# Designing a nanobody against ribosomal protein bS20

A phenylalanine on a helix, surrounded by leucines and lysines, marks this site on small ribosomal subunit protein bS20 from a Clostridiales bacterium. Every structure here is a prediction, and each effect on binding is estimated from the modelled interface, not measured.

Target: MPNIVSAKKRVQVAKIKTLRNNMIRSSYKSAIRKFEEALLTKDLNLVETNFKNAISKIDKAKSKGVLKANTAARKKATLARKLNNNAK

Starting nanobody: QVQLQESGGGLVQAGGSLRLSCAASGTISNIYYMGWYRQAPGKERELVASIYFHVLIEYADSVKGRFTISRDNAKNTVYLQMNSLKPEDTAVYYCAVGVLFGGDIIRIFAYWGQGTQVTVSS

The two are predicted to dock like this:
Amino acid sequence: MPNIVSAKKRVQVAKIKTLRNNMIRSSYKSAIRKFEEALLTKDLNLVETNFKNAISKIDKAKSKGVLKANTAARKKATLARKLNNNAK
Amino acid sequence: QVQLQESGGGLVQAGGSLRLSCAASGTISNIYYMGWYRQAPGKERELVASIYFHVLIEYADSVKGRFTISRDNAKNTVYLQMNSLKPEDTAVYYCAVGVLFGGDIIRIFAYWGQGTQVTVSS
């Protein structure tokens, strides 16, 4: 019965990893949304704080393997572009 | 208002190195961006390297691995370390600084240096 025990252990590990990855995705997506919302305010400190946090969460997602390097770079470039295009 | 003083350009042989400096002074609160652009004769000005809020660094593909941007917060100075220089890097290099201004809406003011010539001989 050794293969049955190994199969259960692999399923449990995959389930835990899936839950962790979903939390990491939610974290960077929330941070991006908060930065975008800060751009609609007049609060310069909030814009800076939320930009830094969004970069940090994207980098964490990359380091945990949730985002590929090119995807993480593209998401960060998009944040920079939104900041620059907020010049009115 | 912001004053920019660039230095460090010059003539260098291919394979050599130069370090550009740009010191920002004046009303320099809320700097969100510091960067370097270059313009070769007959070409459009192009981005070389940039830093956003000390946390996001971006490079042009043509300089990745050879150029390094850095910032000294105490001096409000940005640097461009240029290694393994090629004749194609010959251009006037401009420092650029972006400042956020908060009023009814957030606005950006951009300031440019006068430029410094970099010439790379073969």

Numbering runs sequentially along each chain, without an antibody scheme. Initially, the binder's CDR2 loop covers that phenylalanine, target Phe51, while CDR1 and CDR3 flank it near target Leu44 and Asn84. Each variant is made from and compared with the baseline, the best design so far.

## 1. What do N30Y, Y52S, L56W and L100N do?

Prediction: Computed binding goes down sharply, and no reliable pose emerges. In the baseline, binder Tyr52 and Leu56 lie against target Phe51, while binder Asn30 and Leu100 touch target Leu44. Shrinking one CDR2 side chain and enlarging another may spoil the fit.

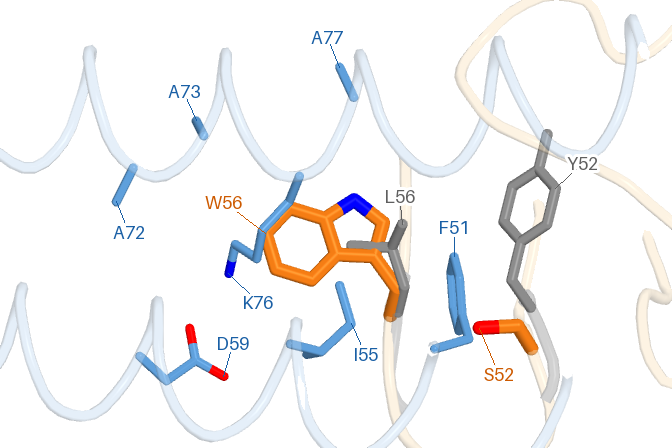
L56W and Y52S are overlaid on the earlier pose near target Phe51, Ile55 and Lys76, with old side chains gray, new ones orange and target residues blue. The close-ups each come from a single predicted structure, whose polar contacts are dashed; the text goes by what most predictions agree on, which may be fewer bonds.

## 2. How do F53L, F101R, G102L and D104Y fare?

Prediction: They are expected to hurt badly, leaving the pose uncertain. Binder Phe53 normally contacts target Glu48, Phe51 and Leu83, which a smaller leucine may struggle to span. The other three positions, in CDR3, only graze the target.

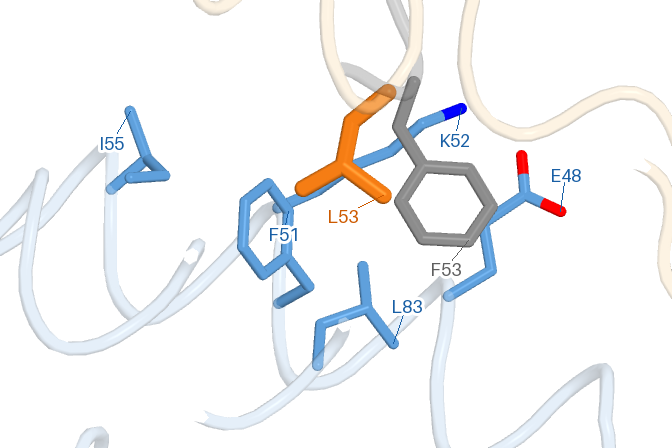
F53L is overlaid on the earlier pose beside target Glu48, Phe51 and Leu83.

## 3. What about F53M, L56I, F101P and G102L?

Prediction: Predicted binding is greatly reduced, with no dependable pose. Both CDR2 replacements stay hydrophobic, so shape around target Phe51 may matter, although proline and the loss of glycine could also distort CDR3.

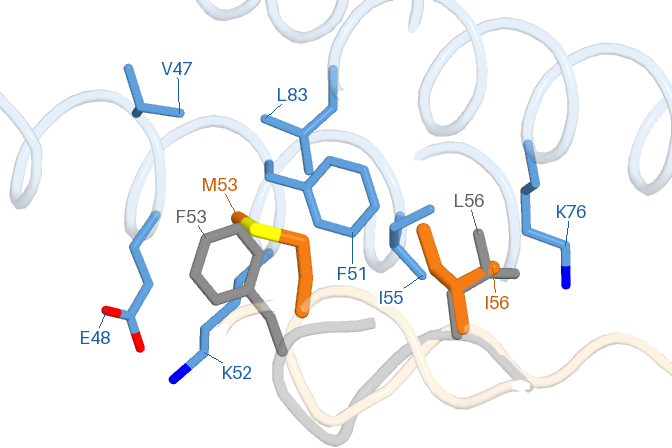
F53M and L56I are overlaid on the earlier pose around target Phe51 and Ile55.

## 4. What follows from F53L, L56W and G102L?

Prediction: Computed binding drops steeply, and the binder finds no convincing position. Binder Leu56 sits against target Phe51, Ile55 and Lys76, where tryptophan may be too bulky. All three replacements have appeared in earlier losing variants, but never alone.

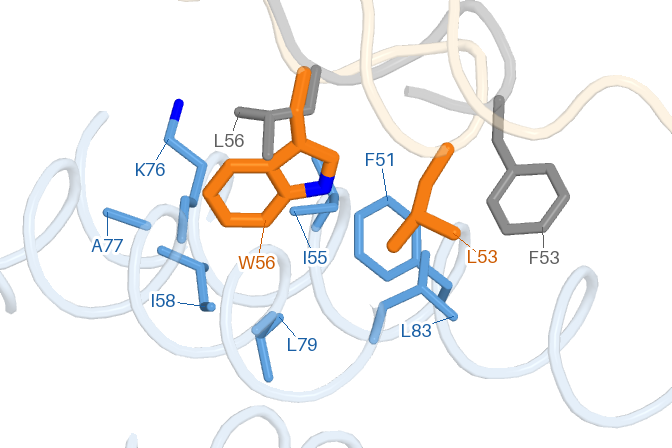
F53L and L56W are overlaid on the earlier pose near target Phe51, Ile55 and Leu83.

## 5. How do Y32F, Y52N and L56I affect binding?

Prediction: A large fall in computed binding comes with an unresolved pose. Binder Tyr32 and Tyr52 both hydrogen-bond to target Asn84 in the baseline. Phenylalanine lacks the hydroxyl, and asparagine lacks the ring that meets target Phe51 and Ala80.

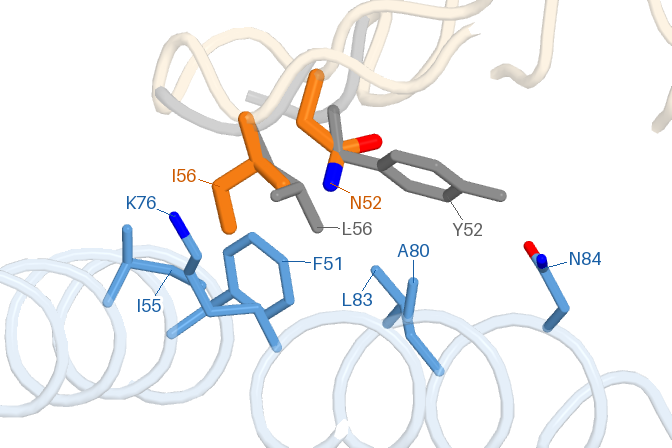
Y52N and L56I are overlaid on the earlier pose near target Phe51, Ala80 and Asn84.

## 6. What happens with Y32F, I57T and D104E?

Prediction: Predicted binding is reduced, and the pose is doubtful. Binder Ile57 has no lasting contact and Asp104 only brushes target Lys42. Losing the hydroxyl of binder Tyr32 may contribute, but this variant cannot establish that.

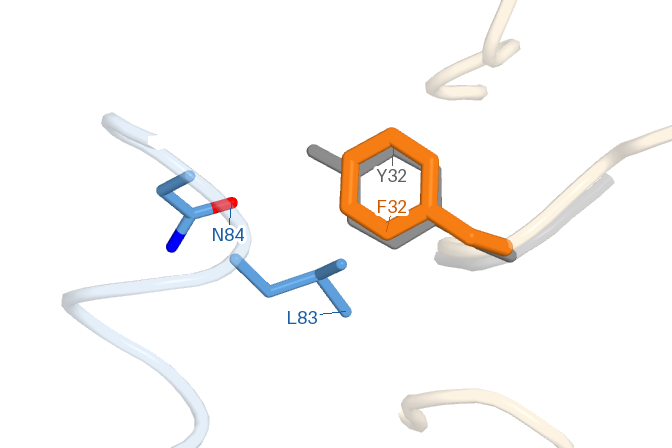
Y32F is shown beside target Leu83 and Asn84.

## 7. Where do Y32F, Y52L and I106L lead?

Prediction: This combination is expected to hurt considerably and yields no trustworthy pose. It removes both binder hydroxyls available to target Asn84 and reshapes the CDR3 side chain resting on target Thr41, Lys42 and Leu44.

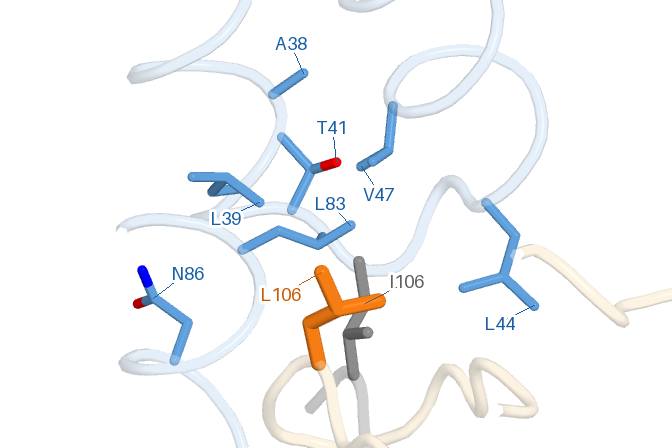
I106L is shown near target Leu39, Thr41 and Leu44.

## 8. What do F53K, L100M, D104Q and R107E bring?

Prediction: Computed binding goes far down, without a settled pose. Lysine replaces the ring of binder Phe53 with a charged chain beside hydrophobic target Phe51 and Leu83, plausibly a poor match. The three CDR3 replacements may share the blame.

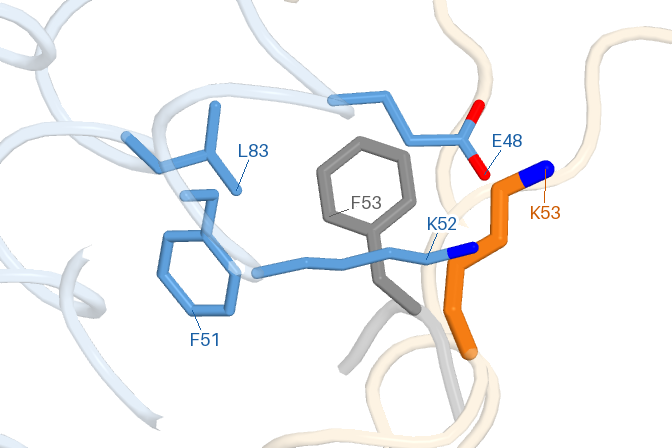
F53K is overlaid on the earlier pose among target Glu48, Phe51 and Leu83.

## 9. How do N30K and Y32H fare?

Prediction: Predicted binding is improved, and this variant becomes the baseline. Binder Asn30 rested on target Leu44, whereas the longer, positive Lys30 forms a salt bridge with target Glu48. Binder His32 gives up the tyrosine's contacts with target Leu83 and Asn84.

CDR3 also gains contacts, including a backbone hydrogen bond from binder Ile106 to target Leu39. The charge pairing is an attractive explanation, though neither replacement is tested alone.

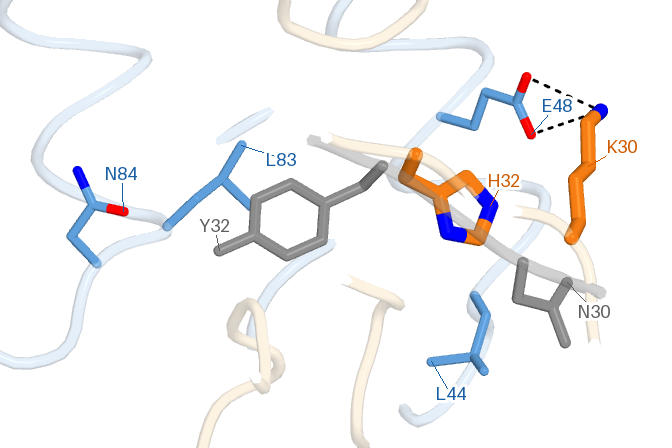
Y32H and N30K are shown with target Leu44, Glu48, Leu83 and Asn84.

## 10. What about H32F, G102A, I106V and I108S?

Prediction: Computed binding goes up, and all four carry forward. Binder Phe32 restores packing on target Leu83 and Asn84, so this position can evidently work without a hydroxyl. Binder Ala102 rests on target Leu44.

The smaller binder Val106 adds backbone hydrogen bonds to target Thr41 and Asn86. Binder Ser108 trades isoleucine's packing for side-chain hydrogen bonds to the backbone of target Leu83 and Asn84. Smaller side chains may let CDR3 settle closer.

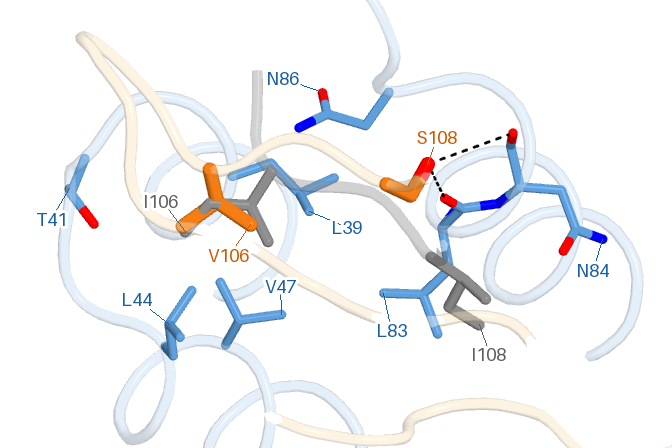
I106V and I108S are shown near target Thr41, Leu83, Asn84 and Asn86.

## 11. What follows from F32P, Y52G, F53L and D104G?

Prediction: Predicted binding is severely reduced, and no clear pose remains. The binder loses three aromatic rings that together cover target Phe51, Leu83 and Asn84, probably leaving too little surface to pack.

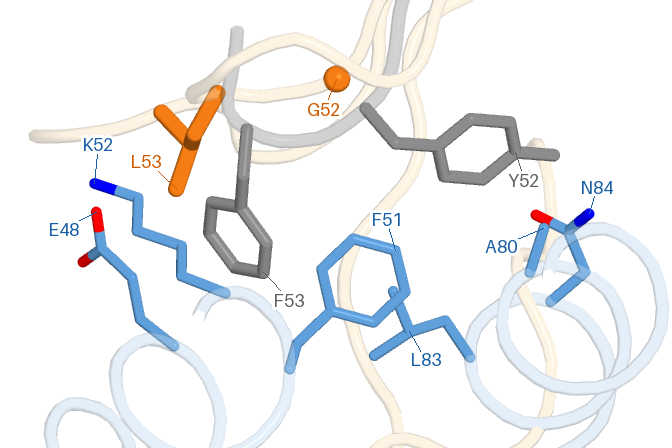
F53L and Y52G are overlaid on the earlier pose near target Phe51, Leu83 and Asn84.

## 12. What do Y52H, F53M, L56I and S108G do?

Prediction: They are expected to hurt greatly, with the binder's placement uncertain. Three binder side chains contacting target Phe51 change shape at once, and glycine removes the hydroxyl with which binder Ser108 holds the target backbone.

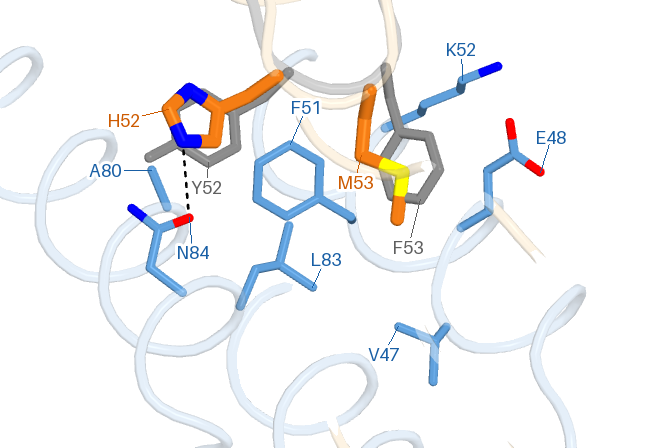
F53M and Y52H are shown near target Phe51, Ala80 and Asn84.

## 13. How do S29G, Y33R and F109K affect binding?

Prediction: This set is expected to help and becomes the baseline. Binder Tyr33 had no steady contact, but the long, polar Arg33 hydrogen-bonds to target Asn84, which may explain the gain. Binder Gly29 and Lys109 make no lasting contact. Elsewhere, binder Leu100 reaches target Leu83, while binder Val106 loses its bond to target Leu39.

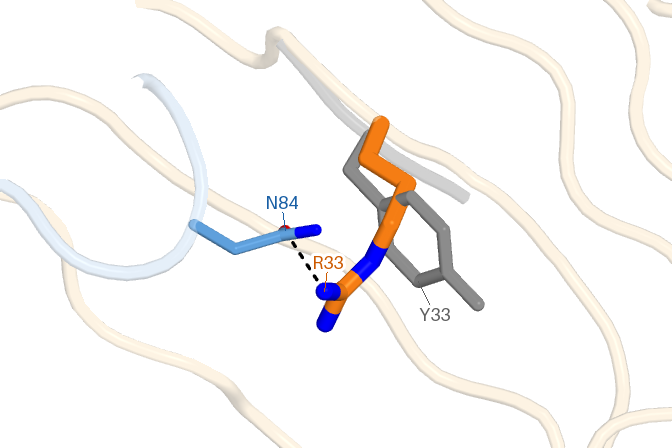
Y33R is shown with target Asn84.

## 14. What happens with F32Y, V55F, I105V and V106D?

Prediction: Computed binding goes down markedly. Binder Tyr32 gains a hydrogen bond to target Asn84, but binder Phe55 loses target Ile55, and binder Val105 loses target Leu40. Binder Asp106 abandons valine's backbone bonds and its packing on target Leu44 and Val47, hydrophobic neighbours that probably disfavor a charge.

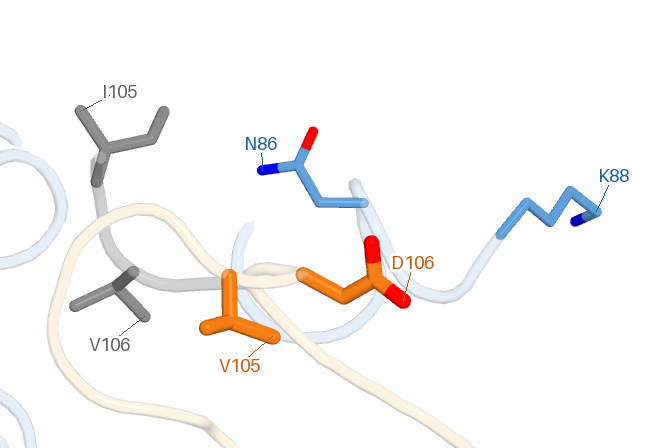
V106D and I105V are shown with target Asn86 and Lys88, the old binder overlaid on the new pose.

## 15. Where do I28S, I57T and A110T lead?

Prediction: Predicted binding is essentially unchanged, so the baseline stays. None of these binder positions steadily touches the target before or after, which likely explains their tolerance of polar side chains.

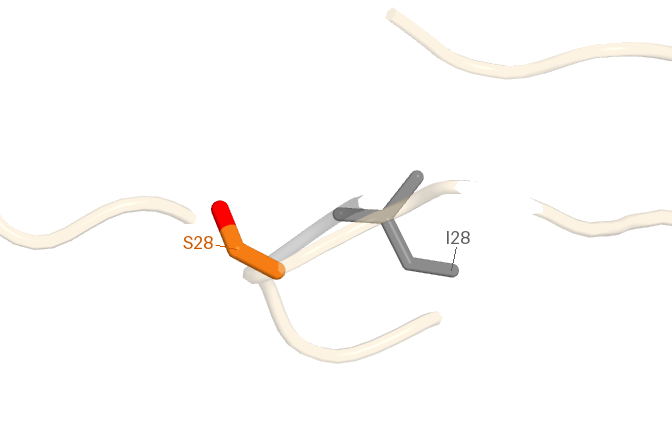
I28S is shown with no target residue close enough to draw.

## 16. What do V55L, L56G, E58N and D104Y bring?

Prediction: A steep drop in computed binding follows. Binder Leu55 keeps target Lys52 but loses valine's contacts with target Phe51 and Ile55. Binder Gly56, lacking a side chain, gives up target Phe51, Ile55 and Lys76. Uncovering this patch probably matters more than the peripheral replacements at binder positions 58 and 104.

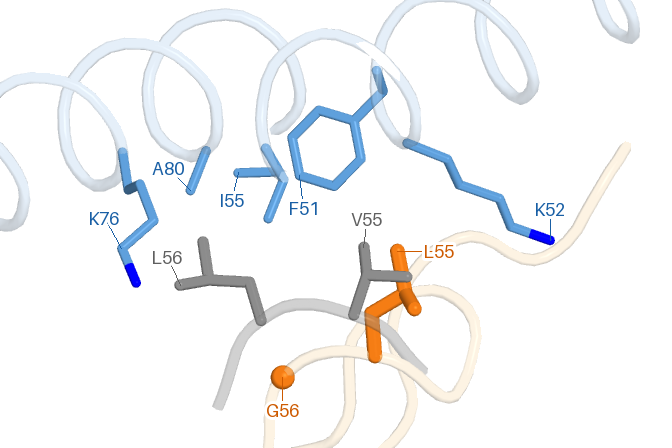
V55L and L56G are shown near target Phe51, Lys52, Ile55 and Lys76.

## 17. How do F32L, Y52L, L100D and F101A fare?

Prediction: Predicted binding is much reduced, and no credible pose appears. Leucines replace two binder rings beside target Asn84, and aspartate puts a charge where binder Leu100 met target Val47 and Leu83. Either could unsettle the interface.

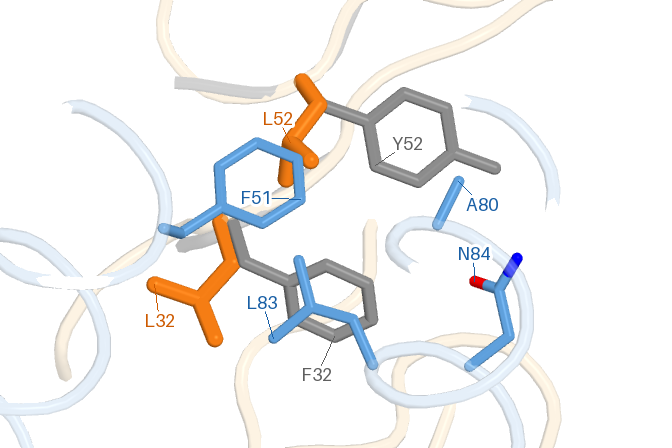
Y52L and F32L are overlaid on the earlier pose near target Phe51, Leu83 and Asn84.

## 18. What about K30M, V106N and S108Y?

Prediction: These are expected to hurt substantially. Binder Met30 retains lysine's packing but loses the salt bridge to target Glu48 and the hydrogen bond to target Asn45. Binder Asn106 bonds to the target backbone but loses valine's packing. Binder Tyr108 rests on target Ala87, forfeiting serine's hydrogen bonds. Packing and polar bonds do not appear interchangeable here.

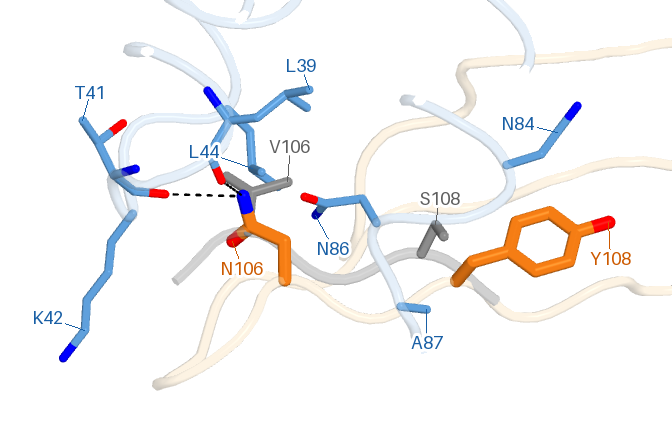
V106N and S108Y are shown near target Leu39, Thr41, Asn86 and Ala87.

## What this target wants

The best design is variant 13, with a confidently modelled interface and predicted binding far better than at the start.

Final nanobody: QVQLQESGGGLVQAGGSLRLSCAASGTIGKIFRMGWYRQAPGKERELVASIYFHVLIEYADSVKGRFTISRDNAKNTVYLQMNSLKPEDTAVYYCAVGVLFAGDIVRSKAYWGQGTQVTVSS

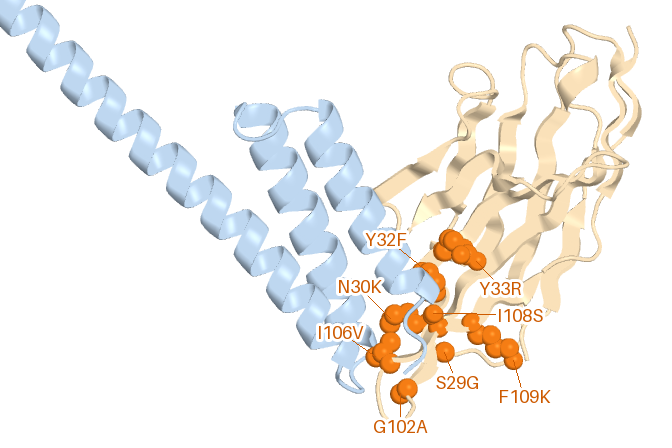
The final complex shows the target in pale blue and the binder in pale orange, with side chains that differ from the start as orange spheres.

The predictions favor covering target Phe51 with aromatic binder Tyr52 and Phe53 and aliphatic Val55 and Leu56. In CDR1, they favor positive Lys30 facing target Glu48, the ring of Phe32 on target Leu83, and Arg33 bonding to target Asn84. In CDR3, they favor hydrophobic Leu100, Ile105 and Val106 against target Leu40, Leu44, Val47 and Leu83, with small, polar Ser108 bonding to the backbone around target Asn84.

Because replacements always come in groups, individual preferences remain inferences. The predictions argue against reshaping the four CDR2 side chains on target Phe51, putting acidic residues at binder positions 100 or 106, or trading the polar bonds of binder Lys30 and Ser108 for packing alone.